User: A glutamate on one helix of my target hydrogen-bonds to the backbone of four consecutive nanobody residues. The target is protein-L-isoaspartate O-methyltransferase from Hyphomicrobiales.

Target: MTPDPDRERLAEFLVRLRGEPHLAPAVFNAVESVPRRLFLPAGIDDPYEDRTAPIACGETMPGALAAVRIVAALEPEPEQRILEIGTGSGYVTALLARIVGHVTTFERYRRLLKAAAQRFRDLGISNVTPIFEDGRDGFASGSPYHRIVIHTAFPAPPKQFLEQLGVHASLICAIGPGDGEQMLVRLRKVGSRFEREDLGPVRYQPIAFGKADVL

Starting nanobody: EVQLLESGGGEVQPGGSLRLSCAASGFTISDYITSWYRQAPGKQREWVSVIFFLGLTAYAESVKGRFTISRDNAKNTLYLQMSSLRAEDTAVYYCAKFPFGSSPLSGSPFDYWGQGTLVTVKP

Predicted complex (target, then binder):
């Protein structure tokens, strides 16, 4: 009987996460319960290496630690409702779904969304609503949200999403030029104003419009 | 009131075995990440082993293959089975509840630790 090498890599990753400040126990449970390999293309040796990975449709997904840091920075809590723009492979979606009440997630590529939805079914995740649209205007009929996470870059804070935040809510997105380094930020609603916290440099693709065909 | 009570320490010859126990009260042990740490005389406290929510385990390199962490949820108790003991394993062993939001070694570590149990491996 041979140990599963992915379980050993997961254990080592969870040990490294103990060094991360302010990780809730729920985040550790989510990571332990969501096998990252299911969300990666074939041929990846270590699913928990902190390196961006290619996925279908010319898109990428964050490395394992980067994904966990995004989830943690959202400060997810039970019963929260979250809007996510850019489902991608669905890994961040699945981590959030293990913690919060509901995730509405938008993906403009049908192939990516279909694959992510199947992964949610395989993992028994039933609190995700996947929507095949570009998500550029948010989703007003489901507003307000406790958290919004947008996996694309904007030149300035995206007003259309900020208007869909509820009380004590926050949004994470990248702000900066489309062809350079951006800053991943958390915008926290305080009364009628927003307070910005810089979370670190990133290089996201700029927001794209319209549905895309499967290639 | 959260309490952790270690037991099972003692003197043992090199190559011997001991089983440490940590009885938890005031919380459900399976709802938390729990760990074993040790502190040898004149040294800093070091991590030994951890068990995560769903039962995945990990070990410090110095004890891999010799120590096994486990828990019994019905008894609300954490265990450390130690085998092939060496002189460098001599230490006070502590169980700890992982204090979310702070390191076990920062803030108030003894508020999240037991009293410890001494393991002495004879030279």
């Amino acid at each position: 009987m041979t140990p599963d090498p992915d379980r050993e890599r997961l254990a080592e990753f969870l040990v490294r996460l103990r060094g991360e400040p302010h990780l809730a126990p729920a985040v550790f449970n989510a990571v332990e319960s969501v096998p990252r390999r299911l969300f990666l293309p074939a041929g990846i040796d270590d699913p928990y290496e902190d390196r961006t990975a290619p996925i279908a449709c010319g898109e990428t997904m964050p490395g394992a630690l980067a994904a966990v840091r995004i989830v943690a920075a959202l400060e997810p809590e039970p019963e929260q409702r979250i809007l996510e723009i850019g489902t991608g492979s669905g890994y961040v979606t699945a981590l959030l779904a293990r913690i919060v009440g509901h995730v509405t997630t938008f993906e403009r590529y049908r192939r990516l969304l279909k694959a992510a939805a199947q992964r949610f079914r395989d993992l028994g995740i039933s609190n995700v609503t996947p929507i095949f649209e570009d998500g550029r205007d948010g989703f007003a009929s489901g507003s307000p949200y406790h958290r919004i996470v947008i996996h694309t870059a904007f030149p300035a804070p995206p007003k259309q999403f900020l208007e869909q935040l509820g009380v004590h809510a926050s949004l994470i997105c990248a702000i900066g030029p489309g062809d350079g380094e951006q800053m991943l930020v958390r915008l926290r609603k305080v009364g009628s104003r927003f307070e910005r916290e810089d979370l670190g440099p990133v290089r996201y693709q700029p927001i794209a419009f319209g549905k895309a065909d499967v290639l | 009131e959260v309490q952790l009570l270690e037991s099972g320490g003692g003197e043992v010859q090199p190559g011997g075995s001991l089983r440490l126990s940590c009885a938890a009260s005031g919380f459900t042990i399976s709802d938390y990440i729990t760990s074993w740490y040790r502190q040898a005389p004149g040294k800093q406290r070091e991590w030994v082993s951890v068990i995560f929510f769903l039962g995945l385990t990990a070990y410090a390199e110095s004890v891999k293959g010799r120590f096994t962490i486990s828990r019994d949820n019905a008894k609300n108790t954490l265990y450390l089975q130690m085998s092939s003991l060496r002189a460098e394993d001599t230490a006070v062993y502590y169980c700890a509840k992982f204090p979310f939001g702070s390191s076990p070694l920062s803030g108030s570590p003894f508020d999240y630790w037991g009293q410890g149990t001494l393991v002495t491996v004879k030279p």

Advisor: That is target E32, numbering each chain sequentially rather than by an antibody scheme, and the four residues belong to CDR2. All structures and binding effects here are computed, and would need experiments to confirm them. Each round is compared with the reference, the best design so far.

User: I'm worried L56I might wreck binding. Should I be?

Advisor: No, predicted binding is about the same. In CDR2, leucine touches target R7, L10, A11 and E32. Isoleucine trades R7 for L14 and keeps the backbone bond to E32, so a similarly sized hydrophobic residue seems to serve equally well. The reference keeps leucine.

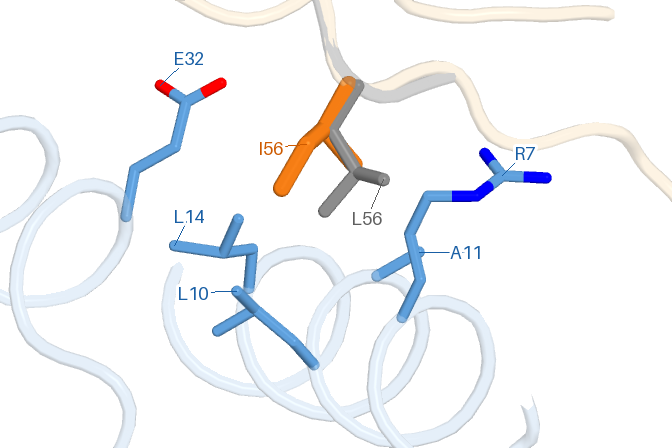
L56I beside target R7, L10, A11, L14 and E32, with the old side chain gray, the new one orange and target residues blue. Each close-up shows one of several predicted models, with close polar atoms joined by dashes; some don't hold up in repeat predictions, and the text doesn't count them.

User: Gain, loss or no change from F53P with L105R?

Advisor: A large predicted loss. Binder F53 lies against target P25, F28 and N29 and bonds to E32, while L105 in CDR3 has no stable contact. The variant cannot be placed reliably. Proline removes both the aromatic ring and the backbone NH, a plausible cause, though the swaps aren't separated.

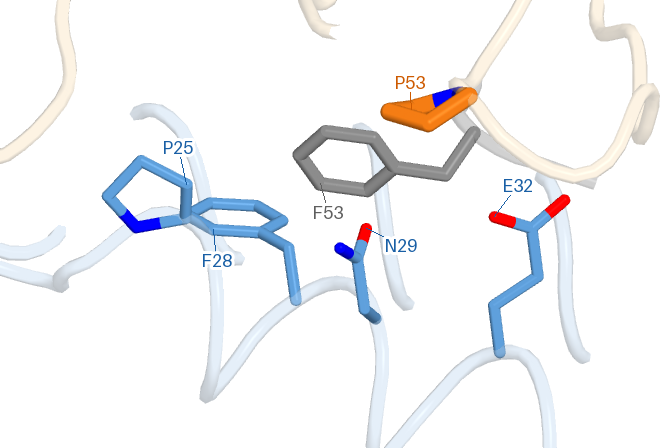
F53P with target P25, F28, N29 and E32.

User: Is binding lost with I33V?

Advisor: Yes, predicted binding declines. I33 in CDR1 rests on target F28, and valine, one carbon smaller, apparently falls short. A new contact between binder A58 and target A11 doesn't make up for it.

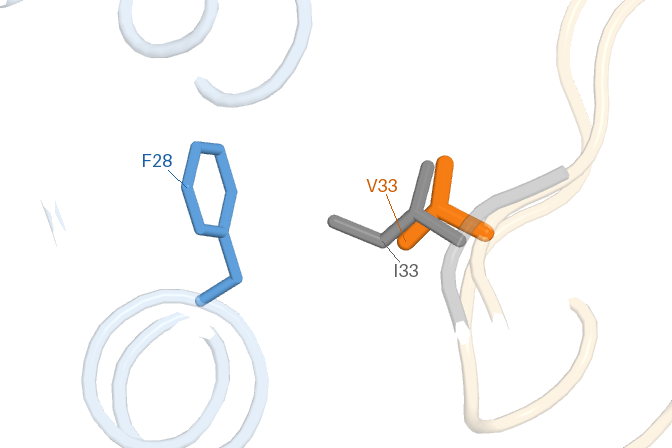
I33V beside target F28.

User: Is the F52V variant predicted to bind more strongly?

Advisor: No, it is predicted to bind far more weakly. F52 in CDR2 covers target L14 and V15, and with valine no convincing binding mode emerges. The small side chain probably leaves that hydrophobic helix surface poorly filled.

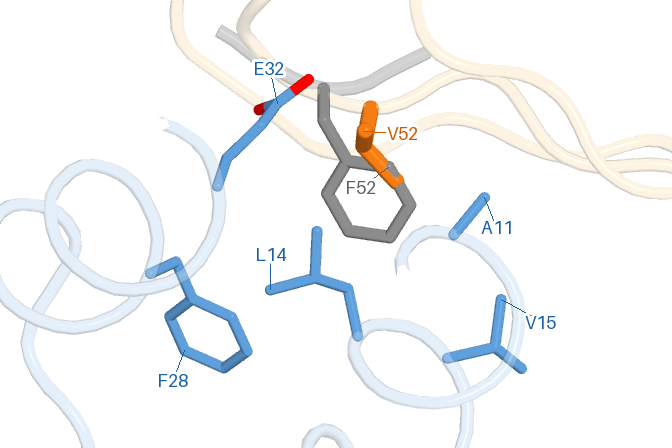
F52V among target A11, L14, V15, F28 and E32.

User: Characterise the binding outcome of Y32W, L54Y and F98W together.

Advisor: Improved predicted binding, making this the reference. Binder W32 gains a contact with target P25, binder Y54 adds target N29, and W98 in CDR3 reaches target F28 as well as R18. Meanwhile binder F52 loses target V15, and binder F53 loses target P25 and F28. Larger rings may cover more surface overall, but no single swap can take the credit.

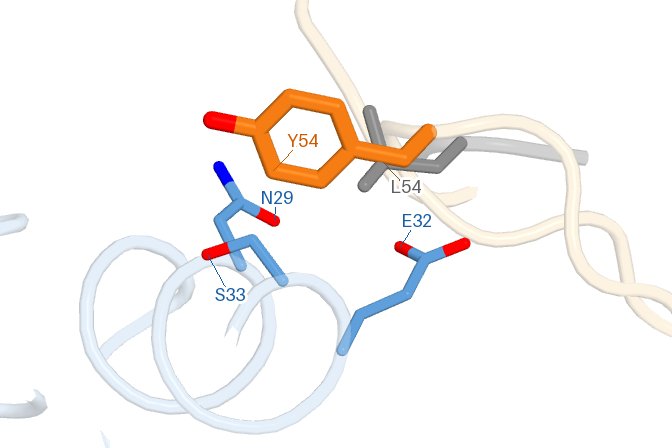
L54Y with target N29, E32 and S33.

User: Should I worry that Y54N might wreck binding?

Advisor: Yes, binding is predicted to worsen sharply, with no dependable pose. Tyrosine lies across target N29, E32 and S33. Asparagine could offer the same backbone bond, so the likelier problem is that a short, polar side chain packs poorly here.

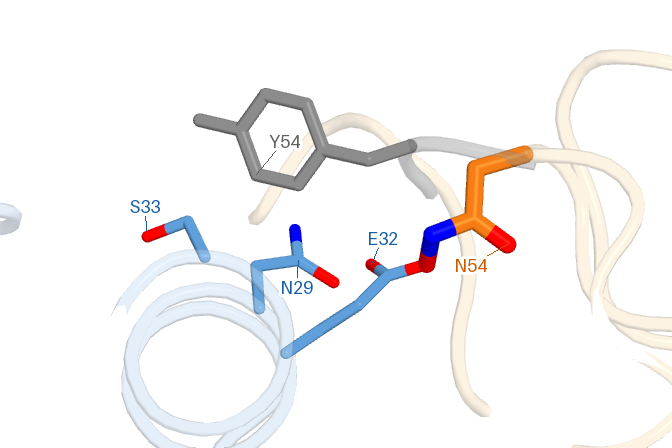
Y54N with target N29, E32 and S33.

User: Gain, loss or no change from S35R plus F53P?

Advisor: A heavy computed loss, leaving the nanobody's placement uncertain. Binder S35 has no consistent target contact, and arginine may crowd the interface. Binder F53 touches target N29 and bonds to E32 through its backbone. Proline is again a suspect, but again it has company.

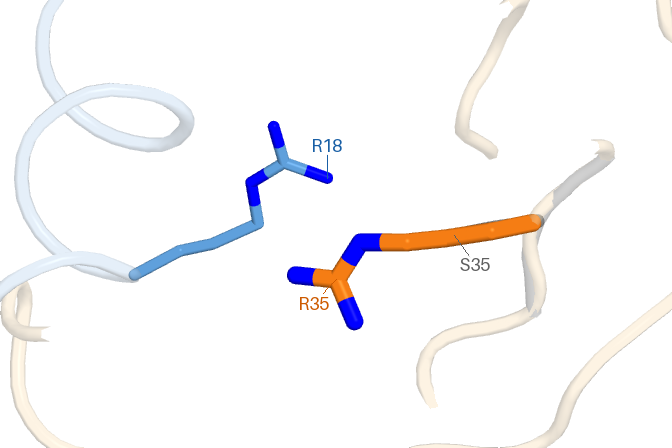
S35R near target R18, with the variant laid onto the earlier design's pose.

User: Is binding lost with P104A and L105K?

Advisor: No, a gain is predicted, and both CDR3 swaps join the reference. Binder P104 touches target R18, whereas neither new residue holds a target contact. Binder W98 does pick up target V15. The loop may settle differently, but the contacts don't clearly explain the gain.

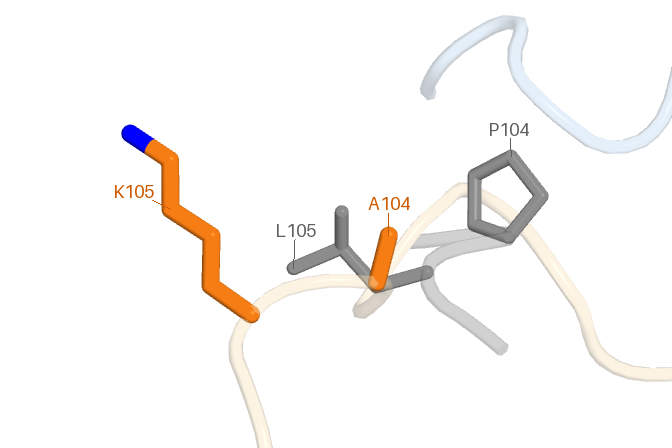
P104A and L105K, with the old binder laid onto the new pose.

User: Is the L56W variant expected to bind more strongly?

Advisor: No, far more weakly by prediction, and without a trustworthy pose. Leucine sits among target R7, L10, A11 and E32. Since isoleucine is tolerated, tryptophan is probably too bulky for this space between helices.

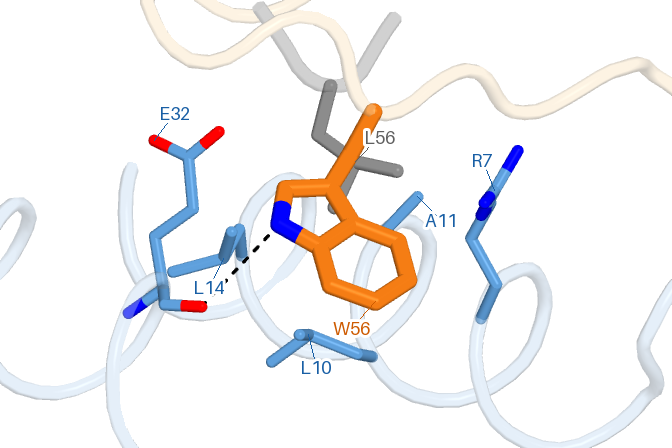
L56W among target R7, L10, A11, L14 and E32.

User: Characterise the outcome of W32F.

Advisor: Essentially unchanged binding, as modelled. In the current reference, binder W32 has no steady hold on the target, and phenylalanine has none either. Binder W98 loses target V15 and binder F100 loses target P25, at no evident cost. W32 stays.

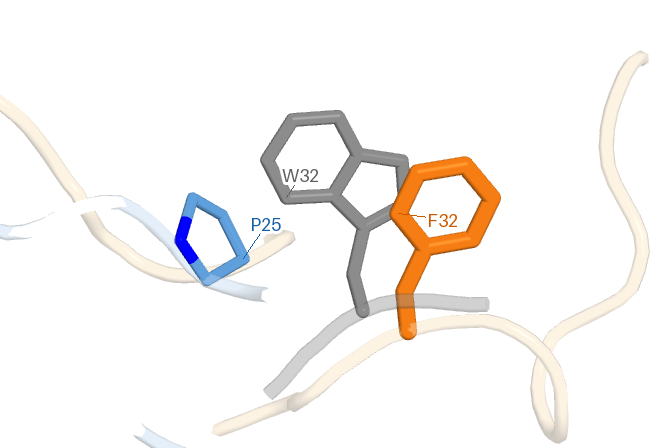
W32F near target P25.

User: I'm worried about combining I33P, F53P and G55H. Should I be?

Advisor: Yes, predicted binding is much worse, and no clear arrangement emerges. Binder I33 normally meets target F28, while binder F53 and G55 both bond to target E32. Prolines could distort the backbone, and histidine may not suit a turn made with glycine. Their shares of the damage are unknown.

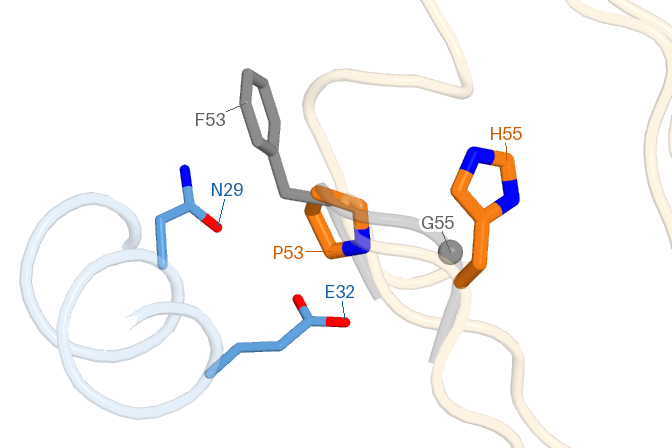
F53P and G55H with target N29 and E32.

User: Gain, loss or no change from W32L with F52V?

Advisor: A steep predicted loss, with the pose unresolved. Binder W32 has no stable contact to give up, but binder F52 presses against target L14. F52V was very damaging alone, so it could account for this round too.

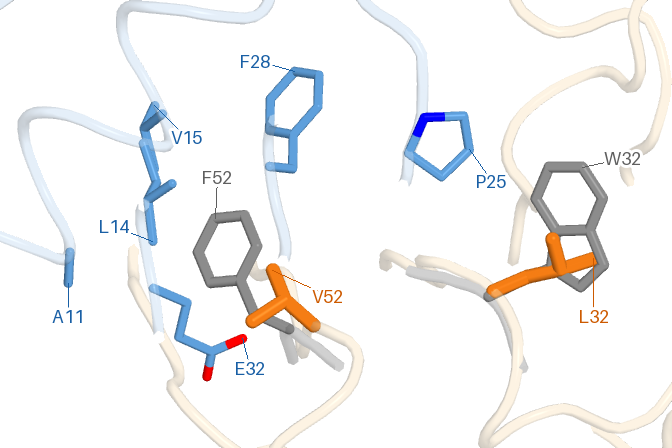
F52V and W32L laid onto the earlier design's pose, with target L14, V15, P25 and F28.

User: Is binding lost with F52Y?

Advisor: Yes, modelled binding falls drastically, and the complex becomes uncertain. Tyrosine adds only a hydroxyl to the ring that meets target L14. That suggests a snug, nonpolar site with neither room nor a hydrogen-bond partner for the extra group.

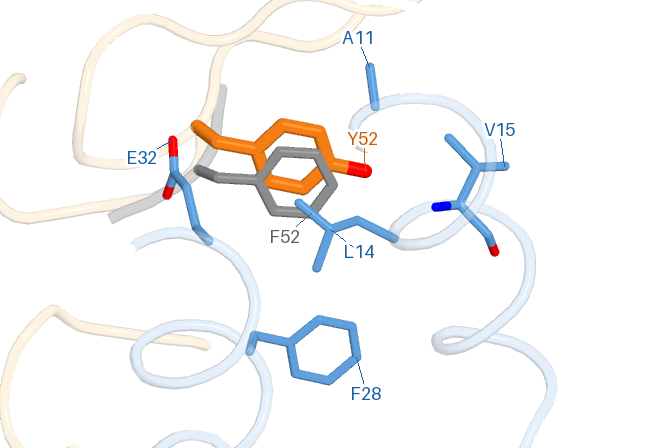
F52Y among target A11, L14, V15, F28 and E32.

User: Is the variant with F52W, G55L and L56F predicted to bind more strongly?

Advisor: No, it is expected to bind far more weakly and has no reliable placement. All three swaps enlarge CDR2 residues that fit against target L14, E32 and their neighbours. Overcrowding is a reasonable inference, though it can't be pinned on one swap.

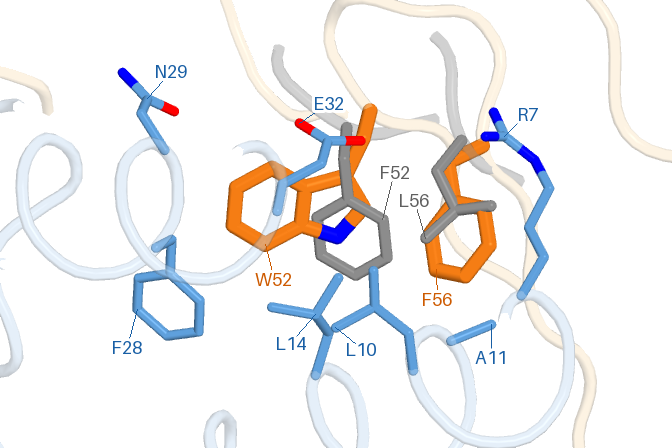
L56F and F52W with target R7, L10, A11, L14, F28 and E32.

User: Characterise the binding outcome of Y54L.

Advisor: Improved binding in the prediction, so leucine returns to the reference. It gives up target N29 but keeps E32 and S33. Binder F52 regains target V15, and binder F53 regains target P25 and F28. That apparently outweighs losing binder W47's contact with target R18 and binder K64's salt bridge to target E8. Leucine may let its neighbours seat better, and the earlier triple swap may have succeeded despite its tyrosine.

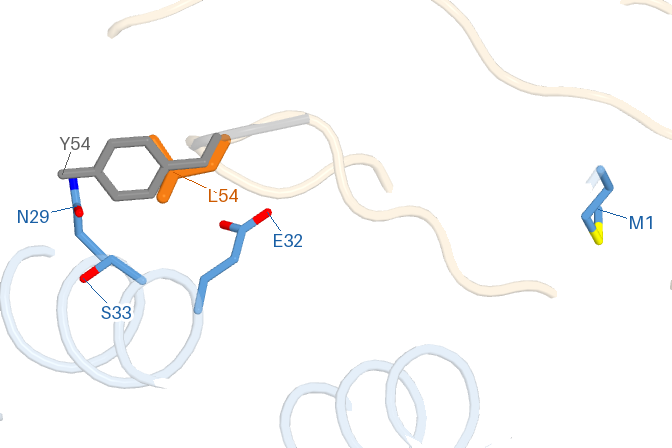
Y54L with target M1, N29, E32 and S33.

User: Should I worry about L54F together with F100W?

Advisor: Yes, binding is predicted to worsen. Binder F54 adds target N29, as tyrosine does, but W100 in CDR3 loses phenylalanine's contacts with target P25 and F28. Binder W47 regains target R18, while binder Y37 loses its hydrogen bond to it. Binder F52 and F53 also slip off target V15 and P25, respectively. Either larger ring could be unsettling the fit.

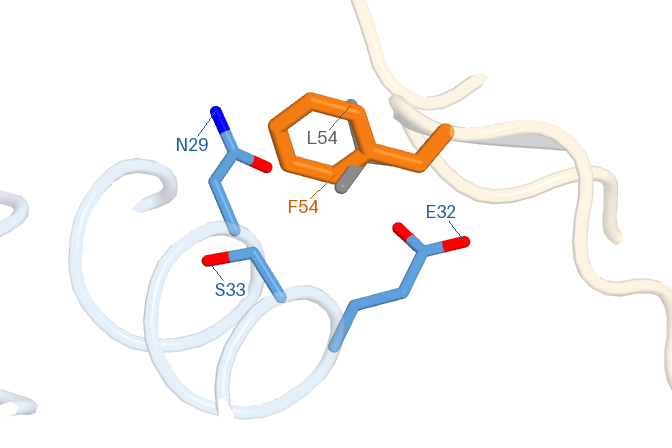
L54F with target N29, E32 and S33.

User: Gain, loss or no change from I33A?

Advisor: A predicted loss. Alanine lacks isoleucine's contact with target F28, and binder W98 loses that ring too. As with valine, a shorter side chain seems unable to span the gap.

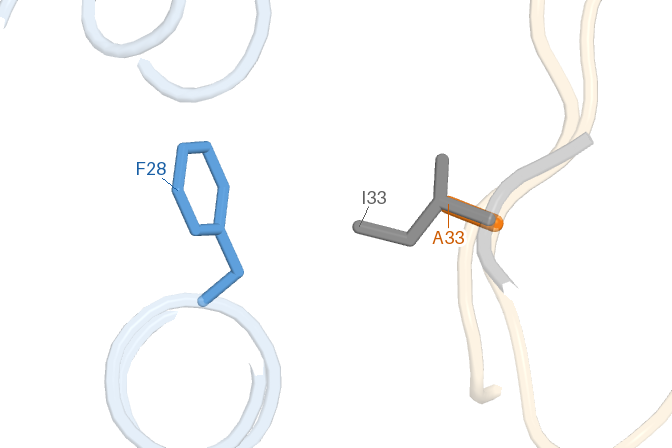
I33A beside target F28.

User: Which design comes out best, and what does this target want?

Advisor: The best carries Y32W, F98W, P104A and L105K. It is predicted to bind far better than the start, with a confidently modelled interface.

Final nanobody: EVQLLESGGGEVQPGGSLRLSCAASGFTISDWITSWYRQAPGKQREWVSVIFFLGLTAYAESVKGRFTISRDNAKNTLYLQMSSLRAEDTAVYYCAKWPFGSSAKSGSPFDYWGQGTLVTVKP

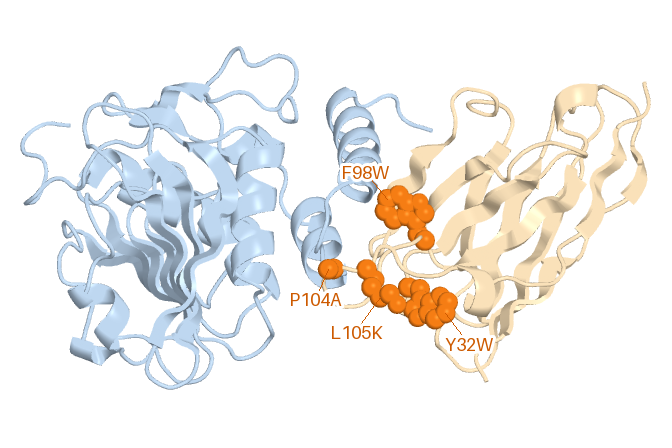
The final complex, with the target pale blue, the binder pale orange and side chains that differ from the start as orange spheres.

The predictions favor a CDR2 whose backbone, from 53 to 56, hydrogen-bonds to target E32, surrounded by closely fitted hydrophobic side chains. That means phenylalanine at 52 over target L14 and V15, phenylalanine at 53 over target P25 and F28, leucine at 54, glycine at 55, and leucine or isoleucine at 56. The case for binder F53 and G55 rests on combined swaps.

Beyond CDR2, they favor binder I33 reaching target F28. In the best design, binder W98 and F100 meet the same ring, while framework Y37 bonds to target R18 and framework W47 covers target V15. Binder position 32 accepts tryptophan or phenylalanine, and A104 and K105 are favored as a pair.

On the binder, the predictions argue against shortening 33, shrinking or hydroxylating 52, and placing asparagine at 54 or tryptophan at 56. They also disfavor combinations that put proline or extra bulk into CDR2.